# A helical minibinder against an Ensifer tetratricopeptide repeat protein

The target is a tetratricopeptide repeat protein from Ensifer, or possibly one domain of it.

Target sequence: MAEDNGRAAKFYRLAADRGNVDAMVNLGLMLENGEGTAKDLPAARAMFRKAANEGDAFAGKKLAELTADETFQTAMLGKTSRIIK

Starting binder: SKKRRYFRLLERIAEKGEKTDNREKSEALLNMFIAAAEKARKYAGEEISELLSELIKLARSIREEIKEDPEFNVKFSFLALYIALERIVKLDQ

Structure prediction before any mutation:
Amino acid sequence: MAEDNGRAAKFYRLAADRGNVDAMVNLGLMLENGEGTAKDLPAARAMFRKAANEGDAFAGKKLAELTADETFQTAMLGKTSRIIK
Amino acid sequence: SKKRRYFRLLERIAEKGEKTDNREKSEALLNMFIAAAEKARKYAGEEISELLSELIKLARSIREEIKEDPEFNVKFSFLALYIALERIVKLDQ
Repeated sequence: MAEDNGRAAKFYRLAADRGNVDAMVNLGLMLENGEGTAKDLPAARAMFRKAANEGDAFAGKKLAELTADETFQTAMLGKTSRIIK
Repeated sequence: SKKRRYFRLLERIAEKGEKTDNREKSEALLNMFIAAAEKARKYAGEEISELLSELIKLARSIREEIKEDPEFNVKFSFLALYIALERIVKLDQ
């Protein structure tokens, strides 16, 4: 249910604020997908960056993927959607 | 296929950058990446050249971050360059 995702996002935010790396990753995924919170790619990148700085390899990969996605966004507005995918 | 040789060079540079934990080597690899991407642009059509220009902008921004933040983890920045490059290579095929 959307209500259960909202409670999960709130929980992960509290745990991430306390330095829990798994919570940073989980919150990053929820922000990326808009689960339990509004979709917010800059915020997702920030969470993945925090987790990557703590040594989380999965978060590092997510950070790199979102960075690559953003690279073409400005130049590609209305030109081609293939680059973003 | 001078463009394709530069694409392969770019891939090798980014892969090496992912494995490098030396700041001076990382800056040198970024300079090499930018130079090789500029050369690839000269042999590319308009669409690919425009994408390579954006890739160059990303590489330049990473180079600035290295100068400004000694704790910056450039490993994932090189991974981002590799991912972006592969999308360009895929479109060129």

All structures and binding changes described here are computed, and none is confirmed by measurement.

The 93-residue binder rests its third and fourth helices against a largely helical target surface. Along helix 4, Phe76, Leu79, Ala80, Ile83 and Ala84 cover a strip rich in small residues, including target Ala52, Gly60, Ala64 and Ala68. Binder Leu58 meets target Thr67 and Thr71, while binder Leu51, Glu54, Ala84 and Ile88 gather around target Phe72. Salt bridges join binder Glu47, Glu50 and Arg87 to target Arg82, Lys79 and Asp69, respectively.

Each step makes substitutions in the template, the best binder so far, and is judged against it.

## Step 1

The predicted verdict on Leu58Tyr, Phe76Gln and Arg87Leu is greatly reduced binding. No reliable pose emerges. The substitutions disturb the packing on target Thr67 and Thr71, remove the ring over target Ala52 and Gly60, and delete the charge paired with target Asp69. Any of these could be responsible.

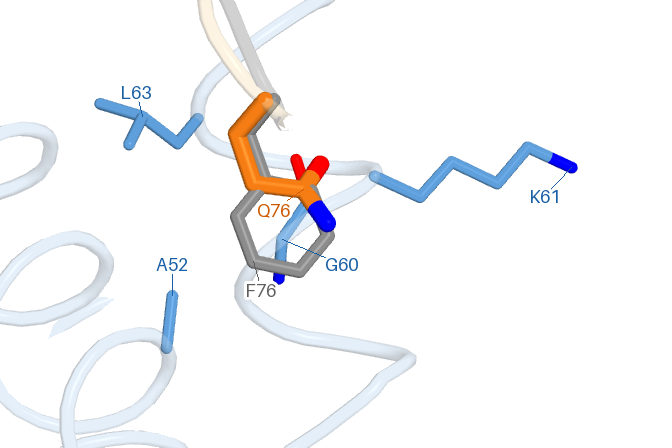
Phe76Gln near target Ala52 and Gly60, with the old side chain gray, the new one orange and target residues blue. These views use one predicted model apiece and draw its polar contacts as dashes; the description keeps to bonds found in a majority of the models.

## Step 2

Phe76Glu and Leu91Val are evaluated together, and the computed call is unfavorable. Glu76 keeps target Gly60 but trades Ala52 for Leu63, placing a carboxylate on a nonpolar patch that probably repays little of its lost hydration. In the same helix, the shorter Val91 retains target Ile83 but no longer reaches Arg82.

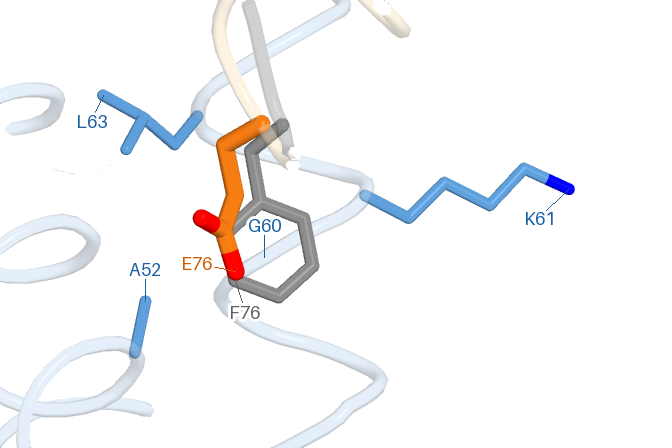
Phe76Glu beside target Ala52, Gly60 and Leu63.

## Step 3

It seems from the prediction that Glu54Gln and Ala84Gln are strongly unfavorable to binding. Both positions border target Phe72 in the template, and the variant cannot be placed with confidence. A long polar amide may fit poorly where Ala84 meets target Ala68 and Phe72, although its effect is not isolated.

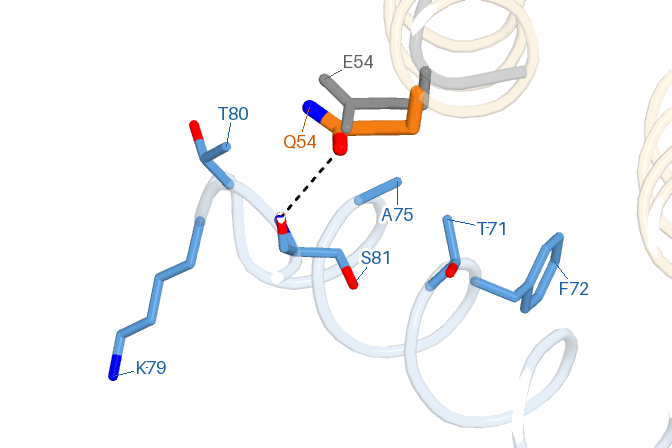
Glu54Gln near target Thr71, Phe72 and Ala75.

## Step 4

For Leu51Asp, Phe76Ser and Arg87Lys, the modelled verdict is much weaker binding. Asp51 pairs with target Lys79 but gives up Met76 and Ile83. Ser76 hydrogen-bonds to the backbone of target Gly60 but leaves Ala52. Lys87 preserves the bridge to target Asp69, while binder Glu47 loses its own to Arg82. The new polar contacts apparently cannot replace two large hydrophobic side chains.

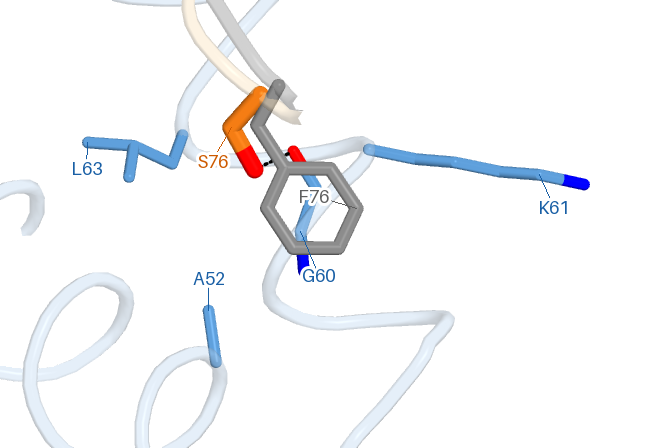
Phe76Ser beside target Ala52, Gly60 and Leu63.

## Step 5

Leu55Phe, Leu58Pro and Ile88Met receive a strongly unfavorable predicted call. Phe55 settles on target Thr71 and Met88 adds target Met76, but Pro58 loses Thr67. The pose shifts, taking binder Leu51 and Glu54 off target Phe72. Proline lacks a backbone amide hydrogen and may distort helix 3.

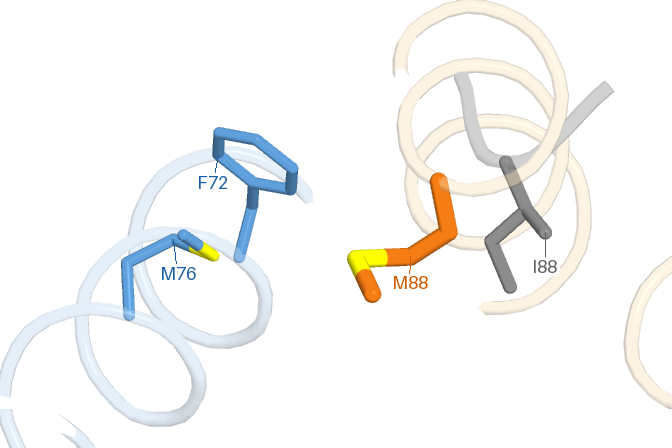
Ile88Met with target Phe72 and Met76.

## Step 6

In the model, Glu71Lys and Phe76Tyr appear favorable to binding, and both enter the template. Tyr76 covers target Ala52 and Gly60 as phenylalanine does, preserving a flat ring against residues with little or no side chain. Loop position 71 has no lasting contact before or after, but binder Glu65 gains a salt bridge to target Arg49. Which substitution helps is unresolved.

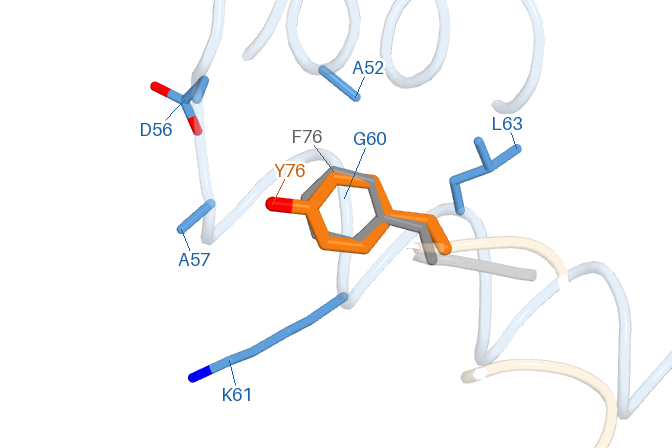
Phe76Tyr near target Ala52, Asp56 and Gly60.

## Step 7

The computed verdict on Glu54Asp and Ala84Ile is reduced binding. Asp54 keeps the contact with target Ala75. Ile84 gains target Thr71 but loses Phe72, as does binder Ile88 lose that ring. The loss may outweigh the new contacts that binder Asp69 and Phe72 make with target Arg49.

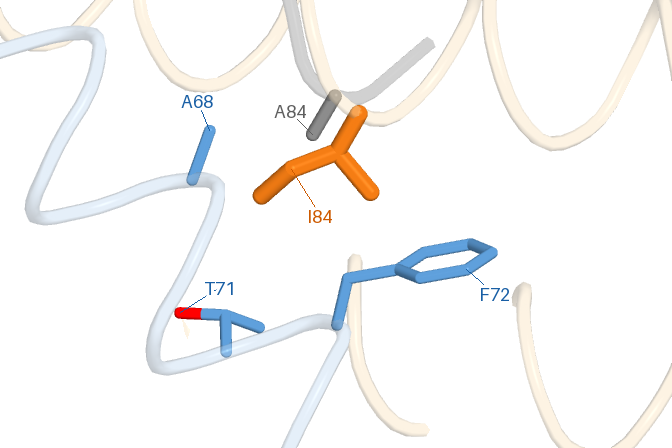
Ala84Ile among target Ala68, Thr71 and Phe72.

## Step 8

When Phe72Leu and Ala80Tyr are evaluated, the predicted call is strongly unfavorable. No dependable pose is found. The binder's loop residue Phe72 only grazes target Arg49 in the template, whereas Ala80 sits directly against target Ala64 and Thr67. Crowding by the tyrosine is therefore the likelier explanation.

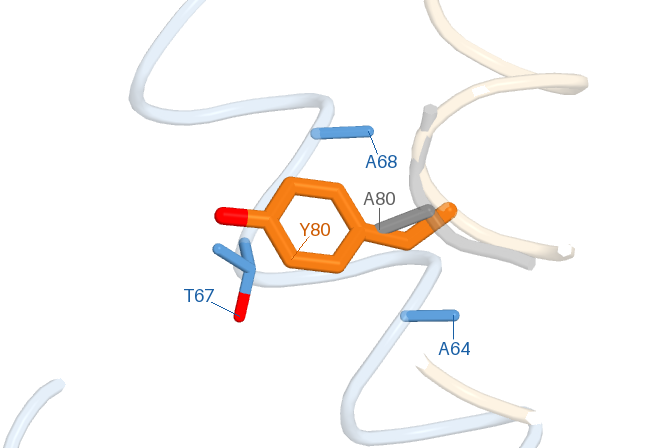
Ala80Tyr facing target Ala64, Thr67 and Ala68.

## Step 9

Glu54Ala and Ile56Thr seem inconsequential for predicted binding, and neither is retained. Ala54 leaves target Ala75 and merely brushes Thr71, while position 56 stays out of the interface. The glutamate at binder position 54 thus appears dispensable.

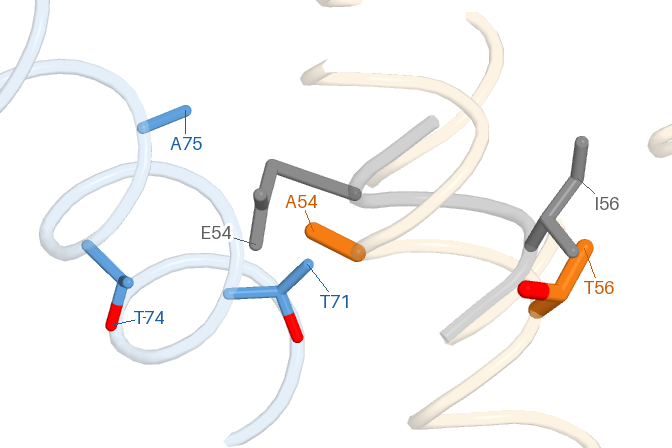
Glu54Ala and Ile56Thr with target Thr71, Thr74 and Ala75.

## Step 10

The predicted verdict on Glu54Ala, Ala84Leu and Arg87Lys is improved binding, and all three join the template. Leu84 adds target Thr71 while keeping Ala68 and Phe72. Unlike isoleucine, it branches away from the backbone, which may let it span all three. Lys87 keeps the bridge to target Asp69 and lies against target Phe72. Binder Leu51 and Leu91 pick up target Met76, although Tyr76 loses Ala52 and Ile88 loses Phe72.

Ala54 makes only glancing contact, so step 9 points toward positions 84 and 87 as the source of the gain, without separating them.

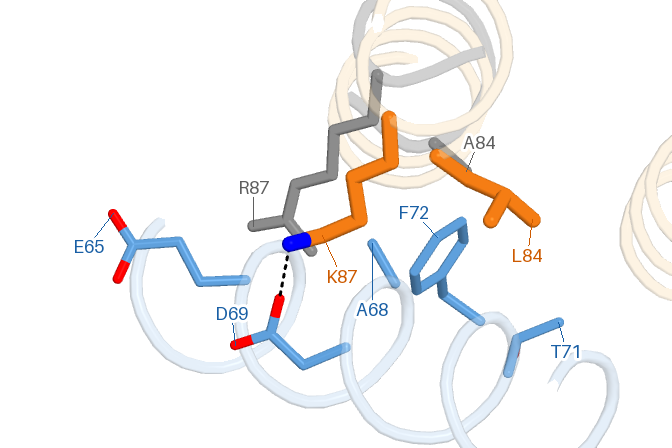
Arg87Lys and Ala84Leu with target Ala68, Asp69, Thr71 and Phe72.

## Step 11

For Glu47Arg, Leu58Val and Ile83Ala, the modelled call is strongly unfavorable. Position 47 remains marginal, near target Met76, and Val58 moves from target Thr67 to Thr71. Ala83 scarcely reaches target Ala68, where isoleucine spans target Ala64, Glu65 and Ala68. Shrinking two hydrophobic side chains probably leaves the interface underfilled.

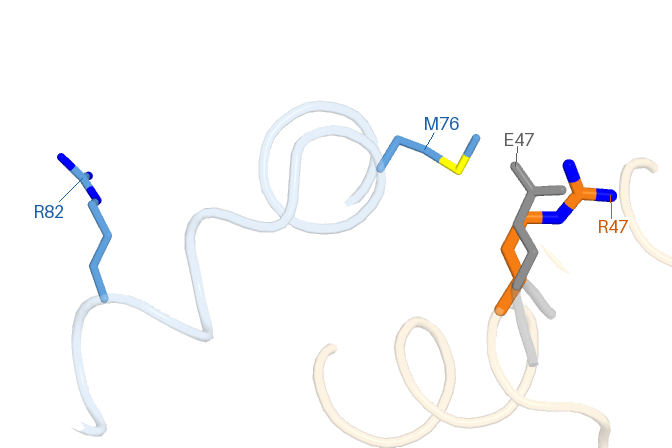
Glu47Arg near target Met76 and Arg82.

## Step 12

Lys2Glu, Glu65Gln and Asp92Ser appear to leave computed binding about the same, and the template stands. Positions 2 and 92 make no lasting contact in either form. Neutral Gln65 gives up the salt bridge to target Arg49, which suggests that this pair contributes little here.

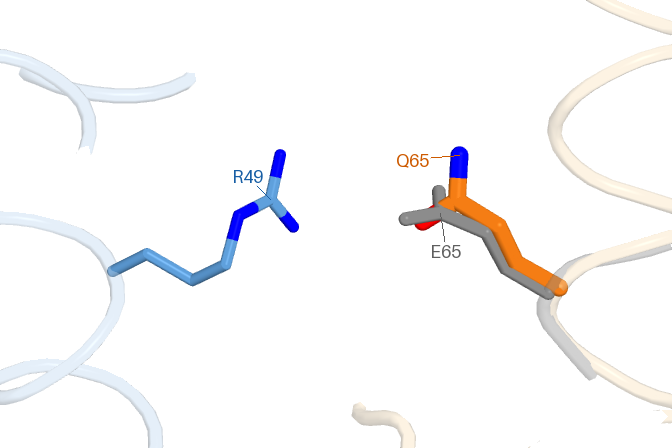
Glu65Gln beside target Arg49.

## Step 13

The verdict on Glu47Tyr, Glu65Ser and Lys87Ala is reduced predicted binding. Tyr47 gains packing on target Met76, but Ser65 loses target Arg49. Ala87 still touches target Phe72 yet cannot pair with Asp69. Since step 12 tolerates the loss of the Arg49 bridge, the missing lysine charge is the stronger suspect.

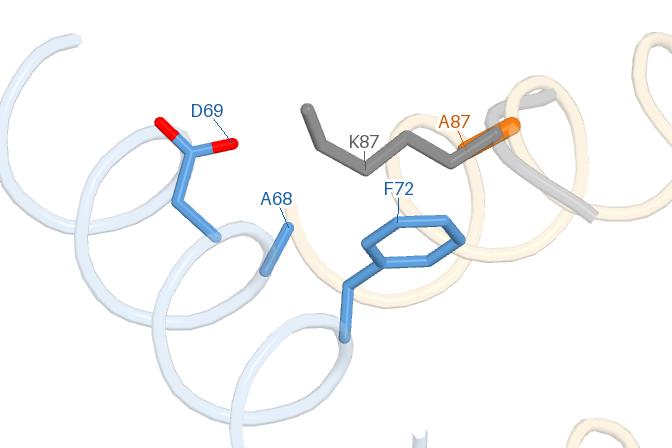
Lys87Ala with target Ala68, Asp69 and Phe72.

## Step 14

Glu65Asp, Asn73Gln and Ser77Gly are evaluated together, and the computed call is favorable. All three are carried forward. Asp65 keeps the bridge to target Arg49, loop residue Gln73 begins to brush target Ala52 and Asn53, and position 77 remains without steady contact.

The larger change lies in the binder's loop: Asp69 pairs with target Arg49 and hydrogen-bonds to Asn53, on which Lys71 now rests. A shorter acid at 65 or extra backbone freedom at 77 may let the loop settle closer.

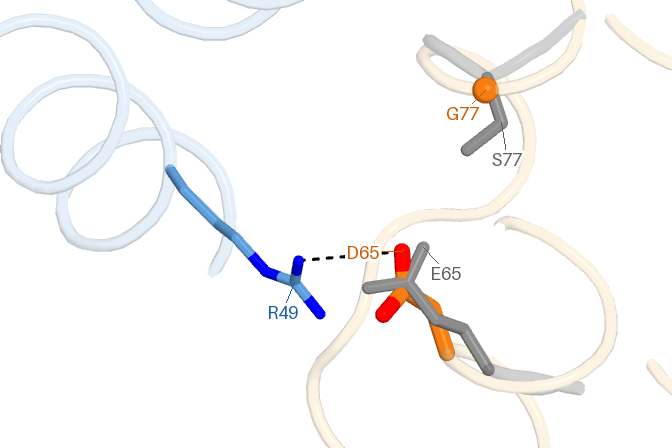
Glu65Asp and Ser77Gly with target Arg49.

## Step 15

Placed in the template, Gln73Val and Leu84Ile seem unfavorable to modelled binding. Val73 loses the light contact with target Ala52 and Asn53, and binder Asp69 loses its hydrogen bond to Asn53. Ile84 holds target Ala68 and Thr71 but misses Phe72, as in step 7. The repetition suggests that side-chain shape matters here as well as hydrophobicity.

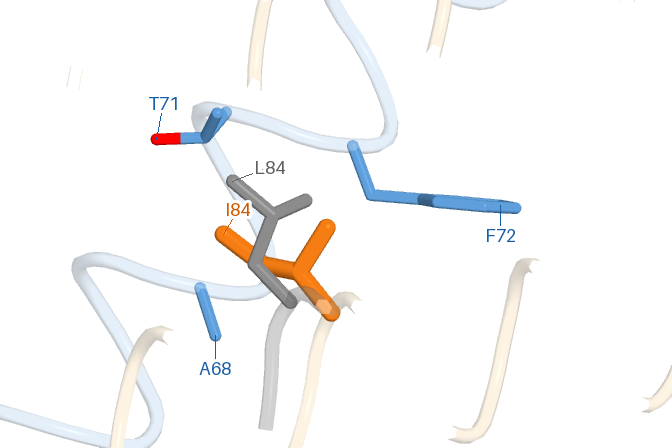
Leu84Ile among target Ala68, Thr71 and Phe72.

## Step 16

The predicted verdict on Leu58Met and Tyr76Glu is greatly reduced binding, and the template is kept. Met58 retains target Thr67 and adds Thr71, but Glu76 holds only Gly60, losing Ala52. Binder Asp65 and Asp69 both release target Arg49, and the hydrogen bond to Asn53 disappears. The ring at 76 may help to position the neighboring loop.

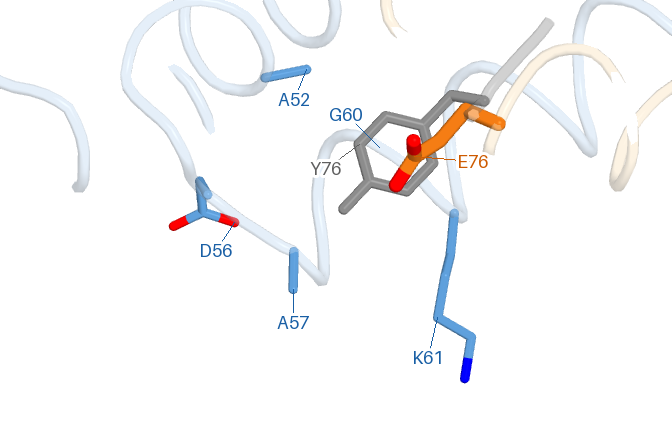
Tyr76Glu near target Ala52, Asp56 and Gly60.

## The resulting design

The best design is that of step 14, with a confidently modelled interface and far better predicted binding than the start. It carries Glu54Ala, Glu65Asp, Glu71Lys, Asn73Gln, Phe76Tyr, Ser77Gly, Ala84Leu and Arg87Lys.

Final binder: SKKRRYFRLLERIAEKGEKTDNREKSEALLNMFIAAAEKARKYAGEEISELLSALIKLARSIREDIKEDPKFQVKYGFLALYILLEKIVKLDQ

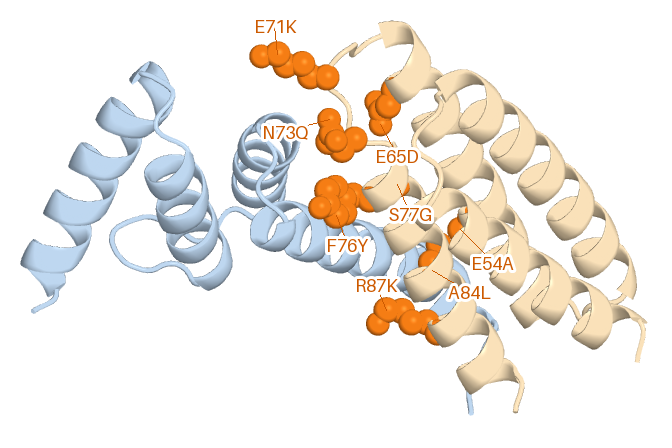
The final complex, with the target pale blue, the binder pale orange and side chains that differ from the start as orange spheres.

## What the target asks of a binder

The predictions favor a closely fitted, mostly hydrophobic face on helix 4. Binder position 76 suits an aromatic ring over target Ala52 and Gly60. Leu79, a small Ala80 and a bulky Ile83 surround target Ala64, and leucine at 84 spans target Ala68, Thr71 and Phe72. Binder Leu51 and Leu91 cover target Met76, and Leu58 meets Thr67.

At the edges, the models favor a positive residue at binder 87 for target Asp69, and acids at binder 65 and 69 for target Arg49, with the latter also reaching Asn53. Binder Lys71 pairs with target Glu54, and binder Glu50 with Arg82.

The predictions disfavor nonaromatic polar residues at binder 76, aspartate at 51, replacement of Leu58, bulk at 80, truncation at 83 or 87, and isoleucine or glutamine at 84. Because every step combines substitutions, each preference is an inference, firmest where it recurs, as at 76 and 84.